Researcher: The target is a tRNA nuclease CdiA C-terminal domain-containing protein from an unclassified Fibrobacter: MAKLDASLKSAYELAAKNLALTKFPEEDWIRVNGVRLSKTRKIQSEKSKNAKDVLEKEMEIASMLAAAGHFVWMLPENNAVGKNPDAIIDGLIYDFKQVKLSKVEQRFVEALKQANNVVLRLLDERNVSRVLGKIKKHVKNKKVGTLFVIIGSDVRRFDFDEI

The starting minibinder is: SKAKKKREGAELNLLQLKSGMGQAEIEYGVLKERLAEAEEEGDEEEIKRVKKLLKKYKKKLKNYAEAIKDAEEELKEAEAEEAAE

In silico complex, binder last:
């Protein structure tokens, strides 16, 4: 396991880097708390208090994923395009939602409009099974896709076909 | 433009699916190595566990291949629509 785990970790690091550089070849990246942050995304966040607050929340999520050993690249936004996913994690493209349980279904569906893969950070729920139950009908027909659920400091990963 | 945004969305979806297939291929390879190790050790419980996961990941790779084929068709259609604009 240790030998294979190190090989997999190296492959995920390379996969994340390659995808980020392929999609955004002209982008500059800065390192913040173990996360690769788009310089463009940082500059955009300084345009308003709301934009700054949004990025701060997303960087909390990204930092938790990085602390769990994942390779996270926070992506630039482009208002001229219709889809703006939040991050690349280990070579997959994700959208982030920080939500209360009462809104988790709605926000999950919104995230799927941006990316095939989703990160949900729950603010008021401790039971992962209740979260999965709320979104199950939206992944039932999905043959591909991955979910992170974050509760407190606990980071859990699920493939959609396991839910 | 509307057609440009549709094409860009189709390109992003295809990129996501290709990246997903690549990750699944890496994981499948790791599981095959783990099976070989478990068989050498005679660890019957691990052999059963890894074989079940290998079957799951083989299906996952097939699902990605099908999704990629569909996404390639959607991108082609979106490119044609954009060109007609």

Where do they meet?

Modeller: The binder's first helix runs past target residues including Leu4, Tyr12, Leu19, Pro85 and Ile93. Its second faces Lys143, Val144, Asp159 and Glu162. All structures and outcomes here are computed, not measured in an assay. Edited residues are always the binder's, and the partners they touch are the target's.

Researcher: The first round puts glutamine in place of Arg34, which grazes target Met1 and Leu4. Does that damage the interface?

Modeller: No, predicted binding holds. Gln34 finds no lasting partner, so the arginine probably adds little. The starting design remains the running best.

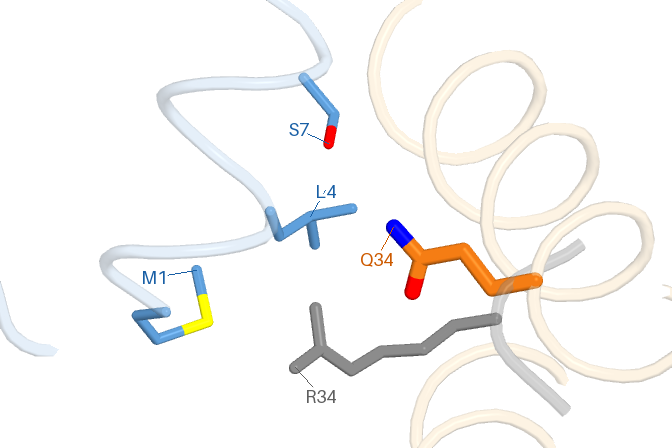
Glutamine in place of Arg34 near target Met1, Leu4 and Ser7, with the old side chain gray, the new orange and target residues blue. Only one of the repeated predictions is pictured each time, with dashes for its possible hydrogen bonds; some don't hold up in repeat predictions, and the text doesn't count them.

Researcher: Next come glutamine in place of Glu37, which brushes Leu4, and glutamate in place of Lys60, which forms a salt bridge with Asp159 near Arg157. Is this a poorer binder than the running best?

Modeller: Yes, it is predicted to be poorer, and is dropped. Gln37 makes no stable contact, and Glu60 puts a negative charge beside Asp159. Repulsion is the likely cause, though neither edit is isolated.

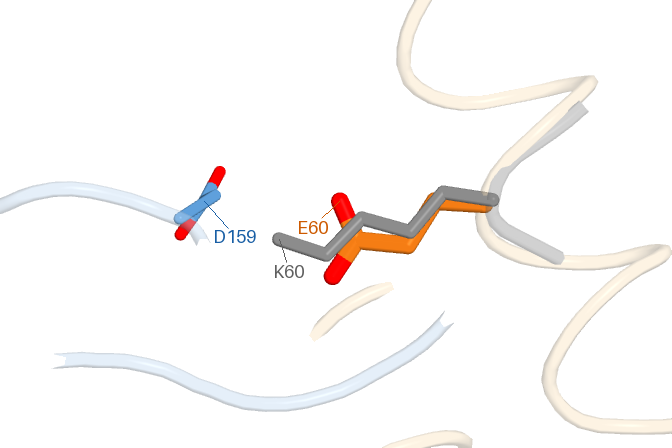
Glutamate in place of Lys60, beside target Asp159.

Researcher: Up, down or flat: binding with valine in place of Leu12, which rests against Lys83 and Pro85?

Modeller: Sharply down in the prediction, so leucine stays. Val12 only skims target Lys23, and seems too short to reach the original partners.

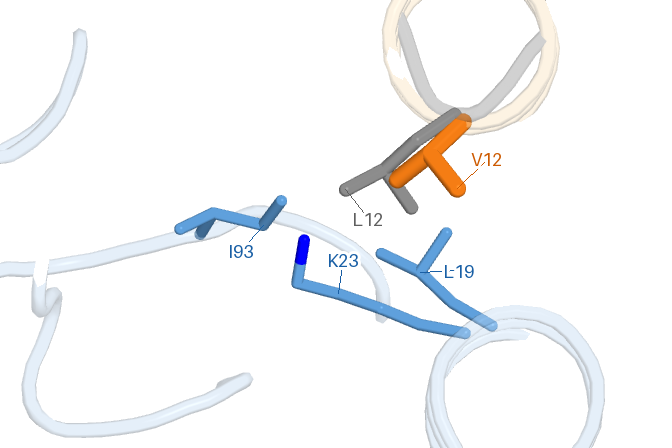
Valine in place of Leu12 near target Leu19, Lys23 and Ile93, with the old binder laid onto the new pose.

Researcher: Take histidine in place of Asn63, which touches Lys143, and phenylalanine in place of Ala67, which has no regular partner. Does the interface suffer?

Modeller: No, predicted binding benefits, and this becomes the running best. His63 keeps the Lys143 contact, while Phe67 covers Lys143 and Val144. Elsewhere, binder Lys56 gains a salt bridge to Asp161, and binder Asn13 loses its hydrogen bond to Asn116. The added nonpolar contact plausibly helps, but the edits share the credit.

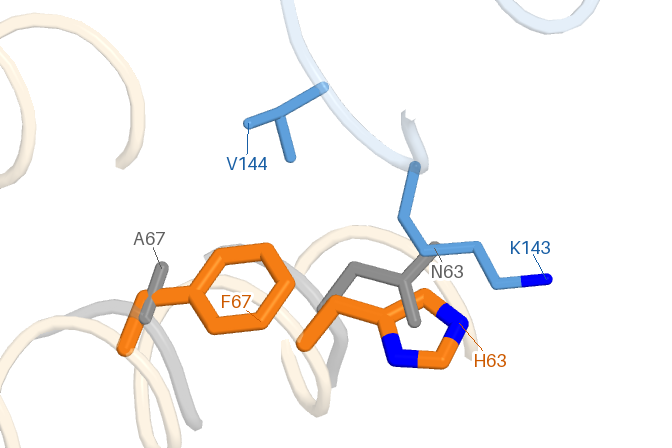
Histidine in place of Asn63 and phenylalanine in place of Ala67, by target Lys143 and Val144.

Researcher: With arginine in place of Lys60, the partner of Asp159, is the binder poorer?

Modeller: No, it is predicted to be better, and is carried forward. Arg60 forms salt bridges with Asp159, Asp161 and Glu162. Its broad charged tip apparently suits this acidic cluster, even though target Arg157 is close and binder Lys56 loses its bridge to Asp161.

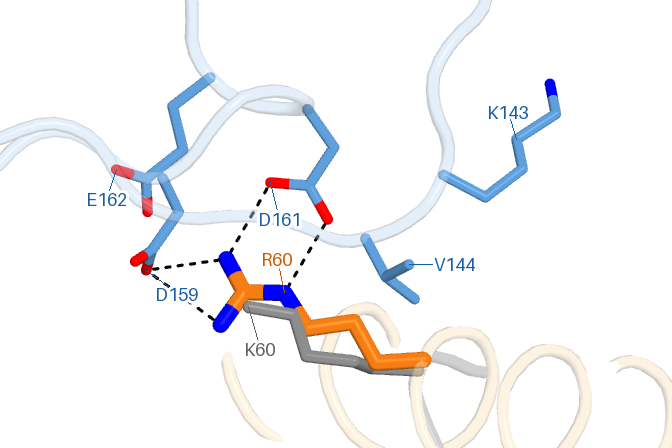
Arginine in place of Lys60, with target Lys143, Val144, Asp159, Asp161 and Glu162.

Researcher: Now tryptophan in place of Leu15, phenylalanine in place of Gln16, leucine in place of Gln23 and isoleucine in place of Tyr64. Leu15 touches Leu19 and Lys23, and Tyr64 touches Val144. Gln16 lies against Ile93, Ala115 and Asn116, hydrogen bonding to the Asn116 backbone. Gln23 meets Tyr12 and Leu92 and bonds to the Asp90 backbone. Up, down or flat?

Modeller: Far down, as modelled, so none is kept. Trp15 adds Ile93, Phe16 shifts toward Lys83 and Pro85, and Leu23 and Ile64 keep their nonpolar partners. Both backbone hydrogen bonds disappear, which may outweigh the added hydrophobic surface.

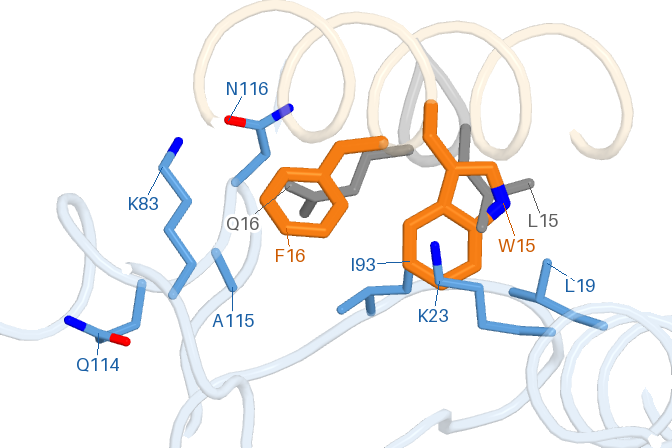
Phenylalanine in place of Gln16 and tryptophan in place of Leu15, near target Leu19, Lys23, Ile93 and Asn116.

Researcher: Does asparagine in place of Gln16, the residue bonded to the Asn116 backbone, damage the interface?

Modeller: Yes, predicted binding suffers badly, and glutamine stays. Asn16 bonds to the Ile93 backbone instead and loses Ala115 and Asn116. The amide is the same, so its reach probably matters.

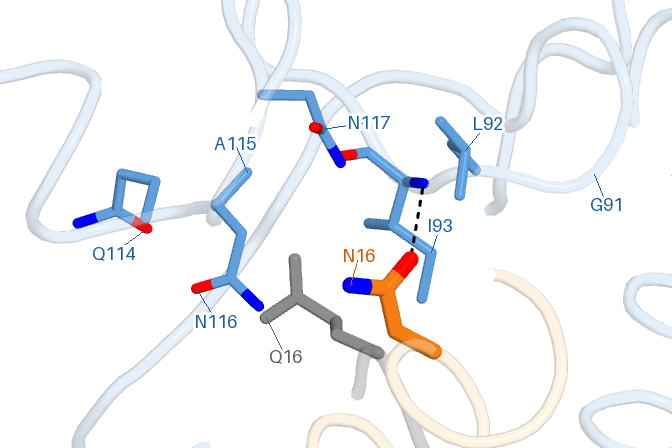
Asparagine in place of Gln16, near target Ile93, Ala115 and Asn116.

Researcher: Consider asparagine in place of Glu8, which brushes Ala80 and Val81, with tyrosine in place of Arg34, now resting on Leu4. A poorer binder?

Modeller: No, the prediction is equivalent, and the running best stands. Asn8 settles against Val81, while Tyr34 only grazes Lys3 and Asp5. Both positions seem peripheral.

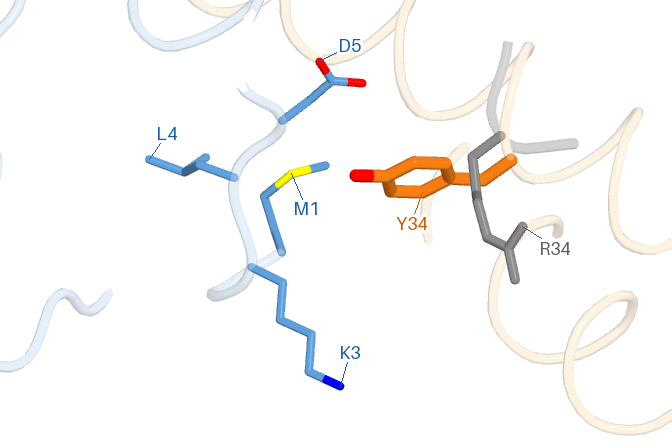
Tyrosine in place of Arg34, near target Met1, Lys3, Leu4 and Asp5.

Researcher: Up, down or flat with lysine in place of Glu8, at the edge of Ala80 and Val81?

Modeller: Flat in the model, so it is not adopted. Lys8 lies against Val81. These target loop residues are uncharged, which may be why reversing the charge matters little.

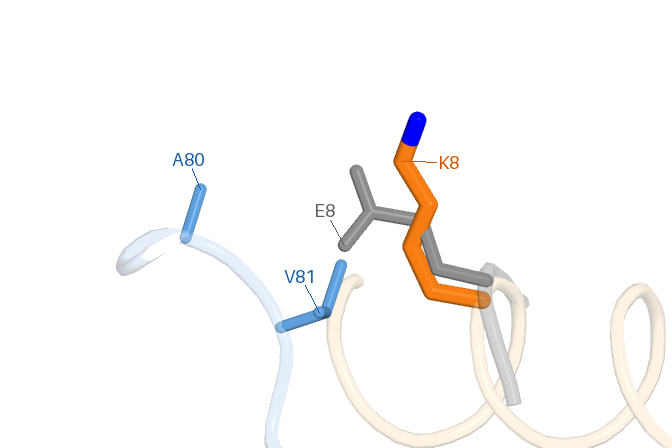
Lysine in place of Glu8, beside target Ala80 and Val81.

Researcher: Does phenylalanine in place of Val30, which touches Leu4, harm the interface?

Modeller: No, binding is expected to hold, and valine stays. Phe30 reaches both Leu4 and Leu8, while binder Arg60 loses its bridge to Glu162. There seems to be room for a ring, but no net reward.

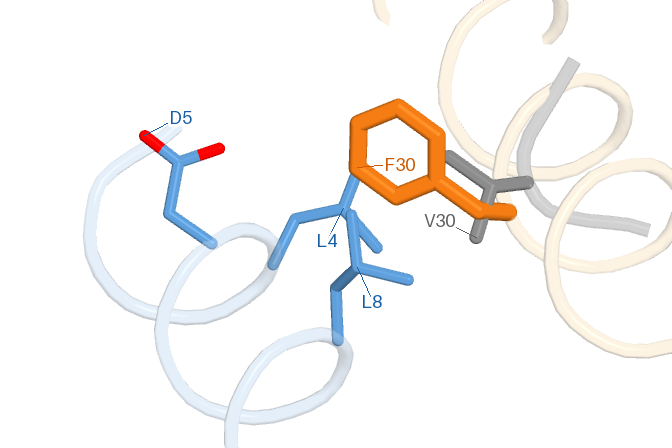
Phenylalanine in place of Val30, near target Leu4, Asp5 and Leu8.

Researcher: Is the binder poorer with only tyrosine in place of Arg34, the neighbour of Leu4?

Modeller: No, it is predicted to be equivalent, and is not kept. Tyr34 merely brushes Asp5, suggesting that the Leu4 contact here is dispensable.

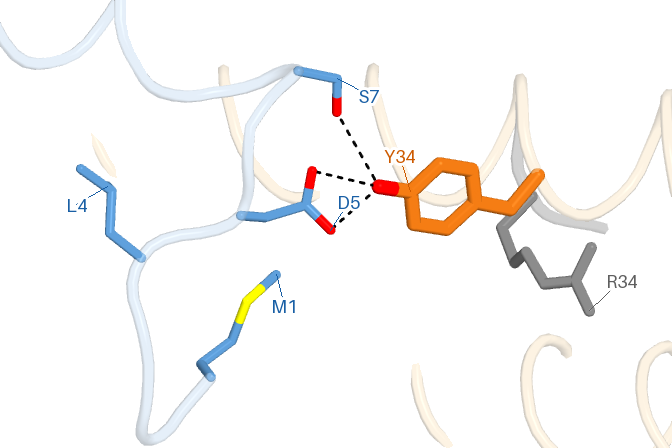
Tyrosine in place of Arg34, with target Met1, Leu4, Asp5 and Ser7.

Researcher: Next are tyrosine in place of Lys5, which skims Ala80, Val81 and Gly82, and phenylalanine in place of Leu15, which meets Leu19 and Lys23. Up, down or flat?

Modeller: Predicted binding is steeply down, and both are dropped. Tyr5 touches Ala80 and Val81 and bonds to the Ala80 backbone. Phe15 keeps Leu19 but trades Lys23 for Thr22. A ring may fit poorly at position 15, as the tryptophan variant also hints, but neither round isolates it.

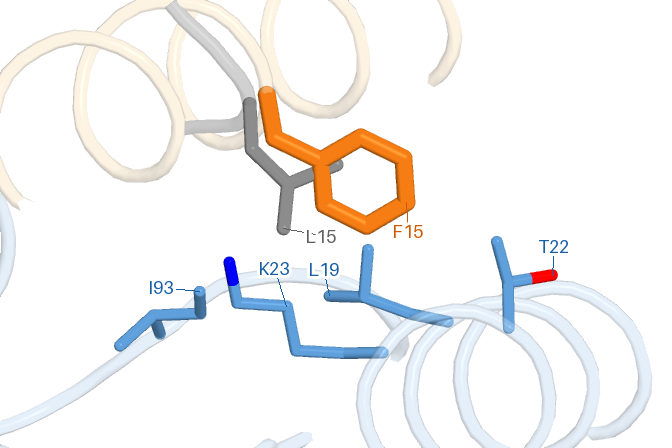
Phenylalanine in place of Leu15, near target Leu19, Thr22, Lys23 and Ile93.

Researcher: Take isoleucine in place of Leu15, glutamine in place of both Glu27 and Arg34, and tyrosine in place of Arg60. Leu15 touches Leu19 and Lys23, Glu27 bonds to Tyr12 and pairs with Arg157, Arg34 touches Leu4, and Arg60 bridges the acidic cluster. Is the interface damaged?

Modeller: No, predicted binding holds, and the running best is unchanged. Ile15 makes lighter contact, Gln27 keeps the Tyr12 bond but loses the salt bridge, and Gln34 touches Leu4. Tyr60 hydrogen bonds to Asp159 and Asp161, and binder Gln23 to Arg157. These bonds may compensate for the lost charge pairs.

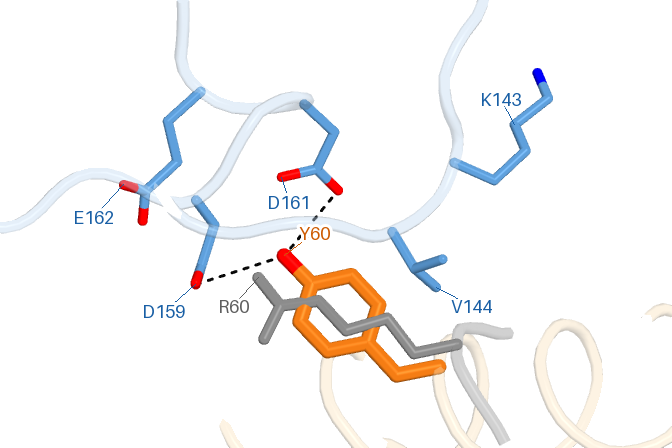
Tyrosine in place of Arg60, near target Asp159, Asp161 and Glu162.

Researcher: Now alanine in place of Ser19, histidine in place of Gln23, valine in place of Glu37 and arginine in place of Lys56. Ser19 grazes Leu19, Gly91 and Leu92, Gln23 meets Tyr12, Asp90 and Leu92, Glu37 brushes Leu4, and Lys56 pairs with Glu162. A poorer binder?

Modeller: No, a better one by prediction, and the new running best. Ala19 nestles against target Leu19. His23 lies against Tyr12, Asp90 and Leu92, without the backbone hydrogen bond, so that bond seems dispensable. Arg56 keeps the salt bridge and also touches Asp161, while Val37 has no lasting partner. Closer packing may explain the gain, but no edit can be singled out.

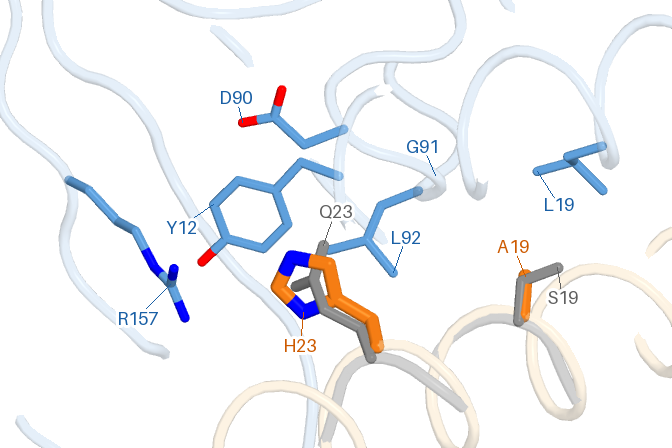
Histidine in place of Gln23 and alanine in place of Ser19, near target Tyr12, Leu19, Asp90 and Leu92.

Researcher: Up, down or flat with phenylalanine in place of Leu12, against Lys83 and Pro85, and leucine in place of Arg56, against Asp161 and Glu162?

Modeller: Computed binding is flat, so neither is kept. Phe12 retains both partners and adds Ile93, apparently supplying the reach valine lacks. Leu56 touches Glu162 without a salt bridge. A gain and a loss could be cancelling.

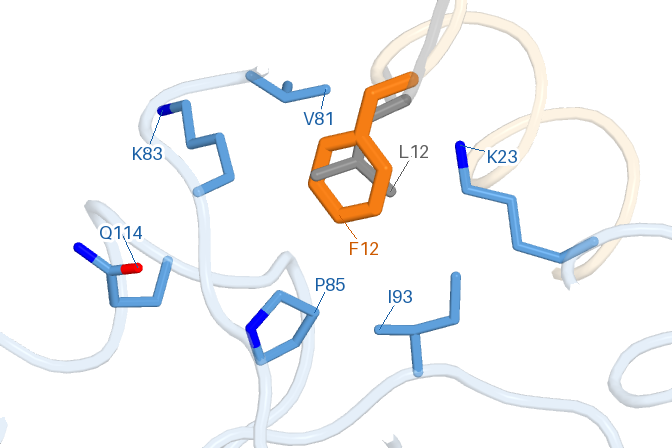
Phenylalanine in place of Leu12, near target Lys83, Pro85 and Ile93.

Researcher: Consider glutamate in place of Lys5, methionine in place of Leu12, arginine in place of Gln16 and leucine in place of Arg60. The old residues meet, respectively, the edge of Ala80 and Gly82, Lys83 and Pro85, the Ile93 and Asn116 patch, and the acidic cluster. Does the interface suffer?

Modeller: Yes, predicted binding suffers severely, and the variant is dropped. It cannot be placed reliably on the target, so its contacts explain nothing. Losing Gln16 and Arg60 together is a plausible cause.

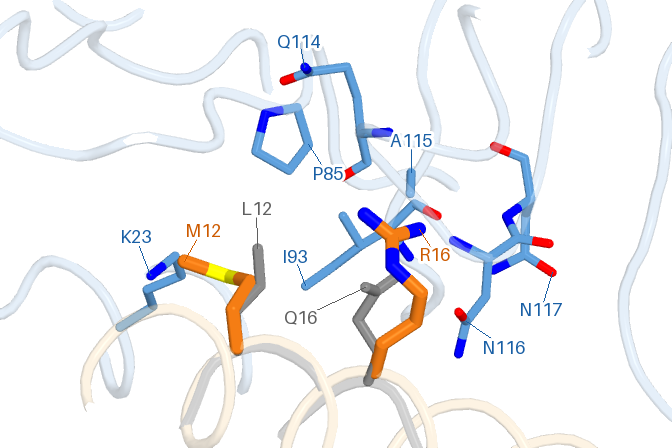
Arginine in place of Gln16 and methionine in place of Leu12 near target Pro85, Ile93 and Asn116, with the variant laid onto the earlier design's pose.

Researcher: Which design is best overall?

Modeller: The one carrying Ala19, His23, Val37, Arg56, Arg60, His63 and Phe67. It is predicted to bind far better than the start, with a confidently modelled interface: SKAKKKREGAELNLLQLKAGMGHAEIEYGVLKERLAVAEEEGDEEEIKRVKKLLKRYKKRLKHYAEFIKDAEEELKEAEAEEAAE

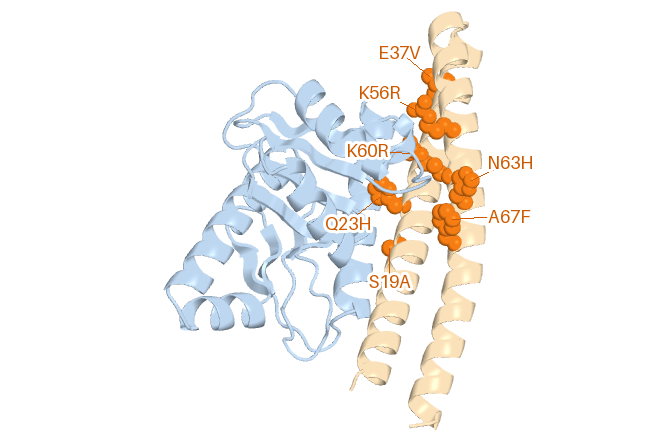
The final complex, with the target pale blue, the binder pale orange and side chains that differ from the start as orange spheres.

Researcher: What does this target want from a binder?

Modeller: On the first helix, the predictions favor glutamine at 16 to reach the target's Asn116 backbone, and a large hydrophobe at 12 against Lys83 and Pro85. An aliphatic residue suits 15. On the second helix, they favor arginine at 60 facing the acidic cluster.

With credit shared among edits, they also favor His63 and Phe67 at target Lys143 and Val144, and Ala19, His23 and Arg56. Binder positions 8, 30 and 34 look tolerant. Avoid shortening residues 12 or 16 and, less certainly, putting rings at 15 or a negative charge at 60.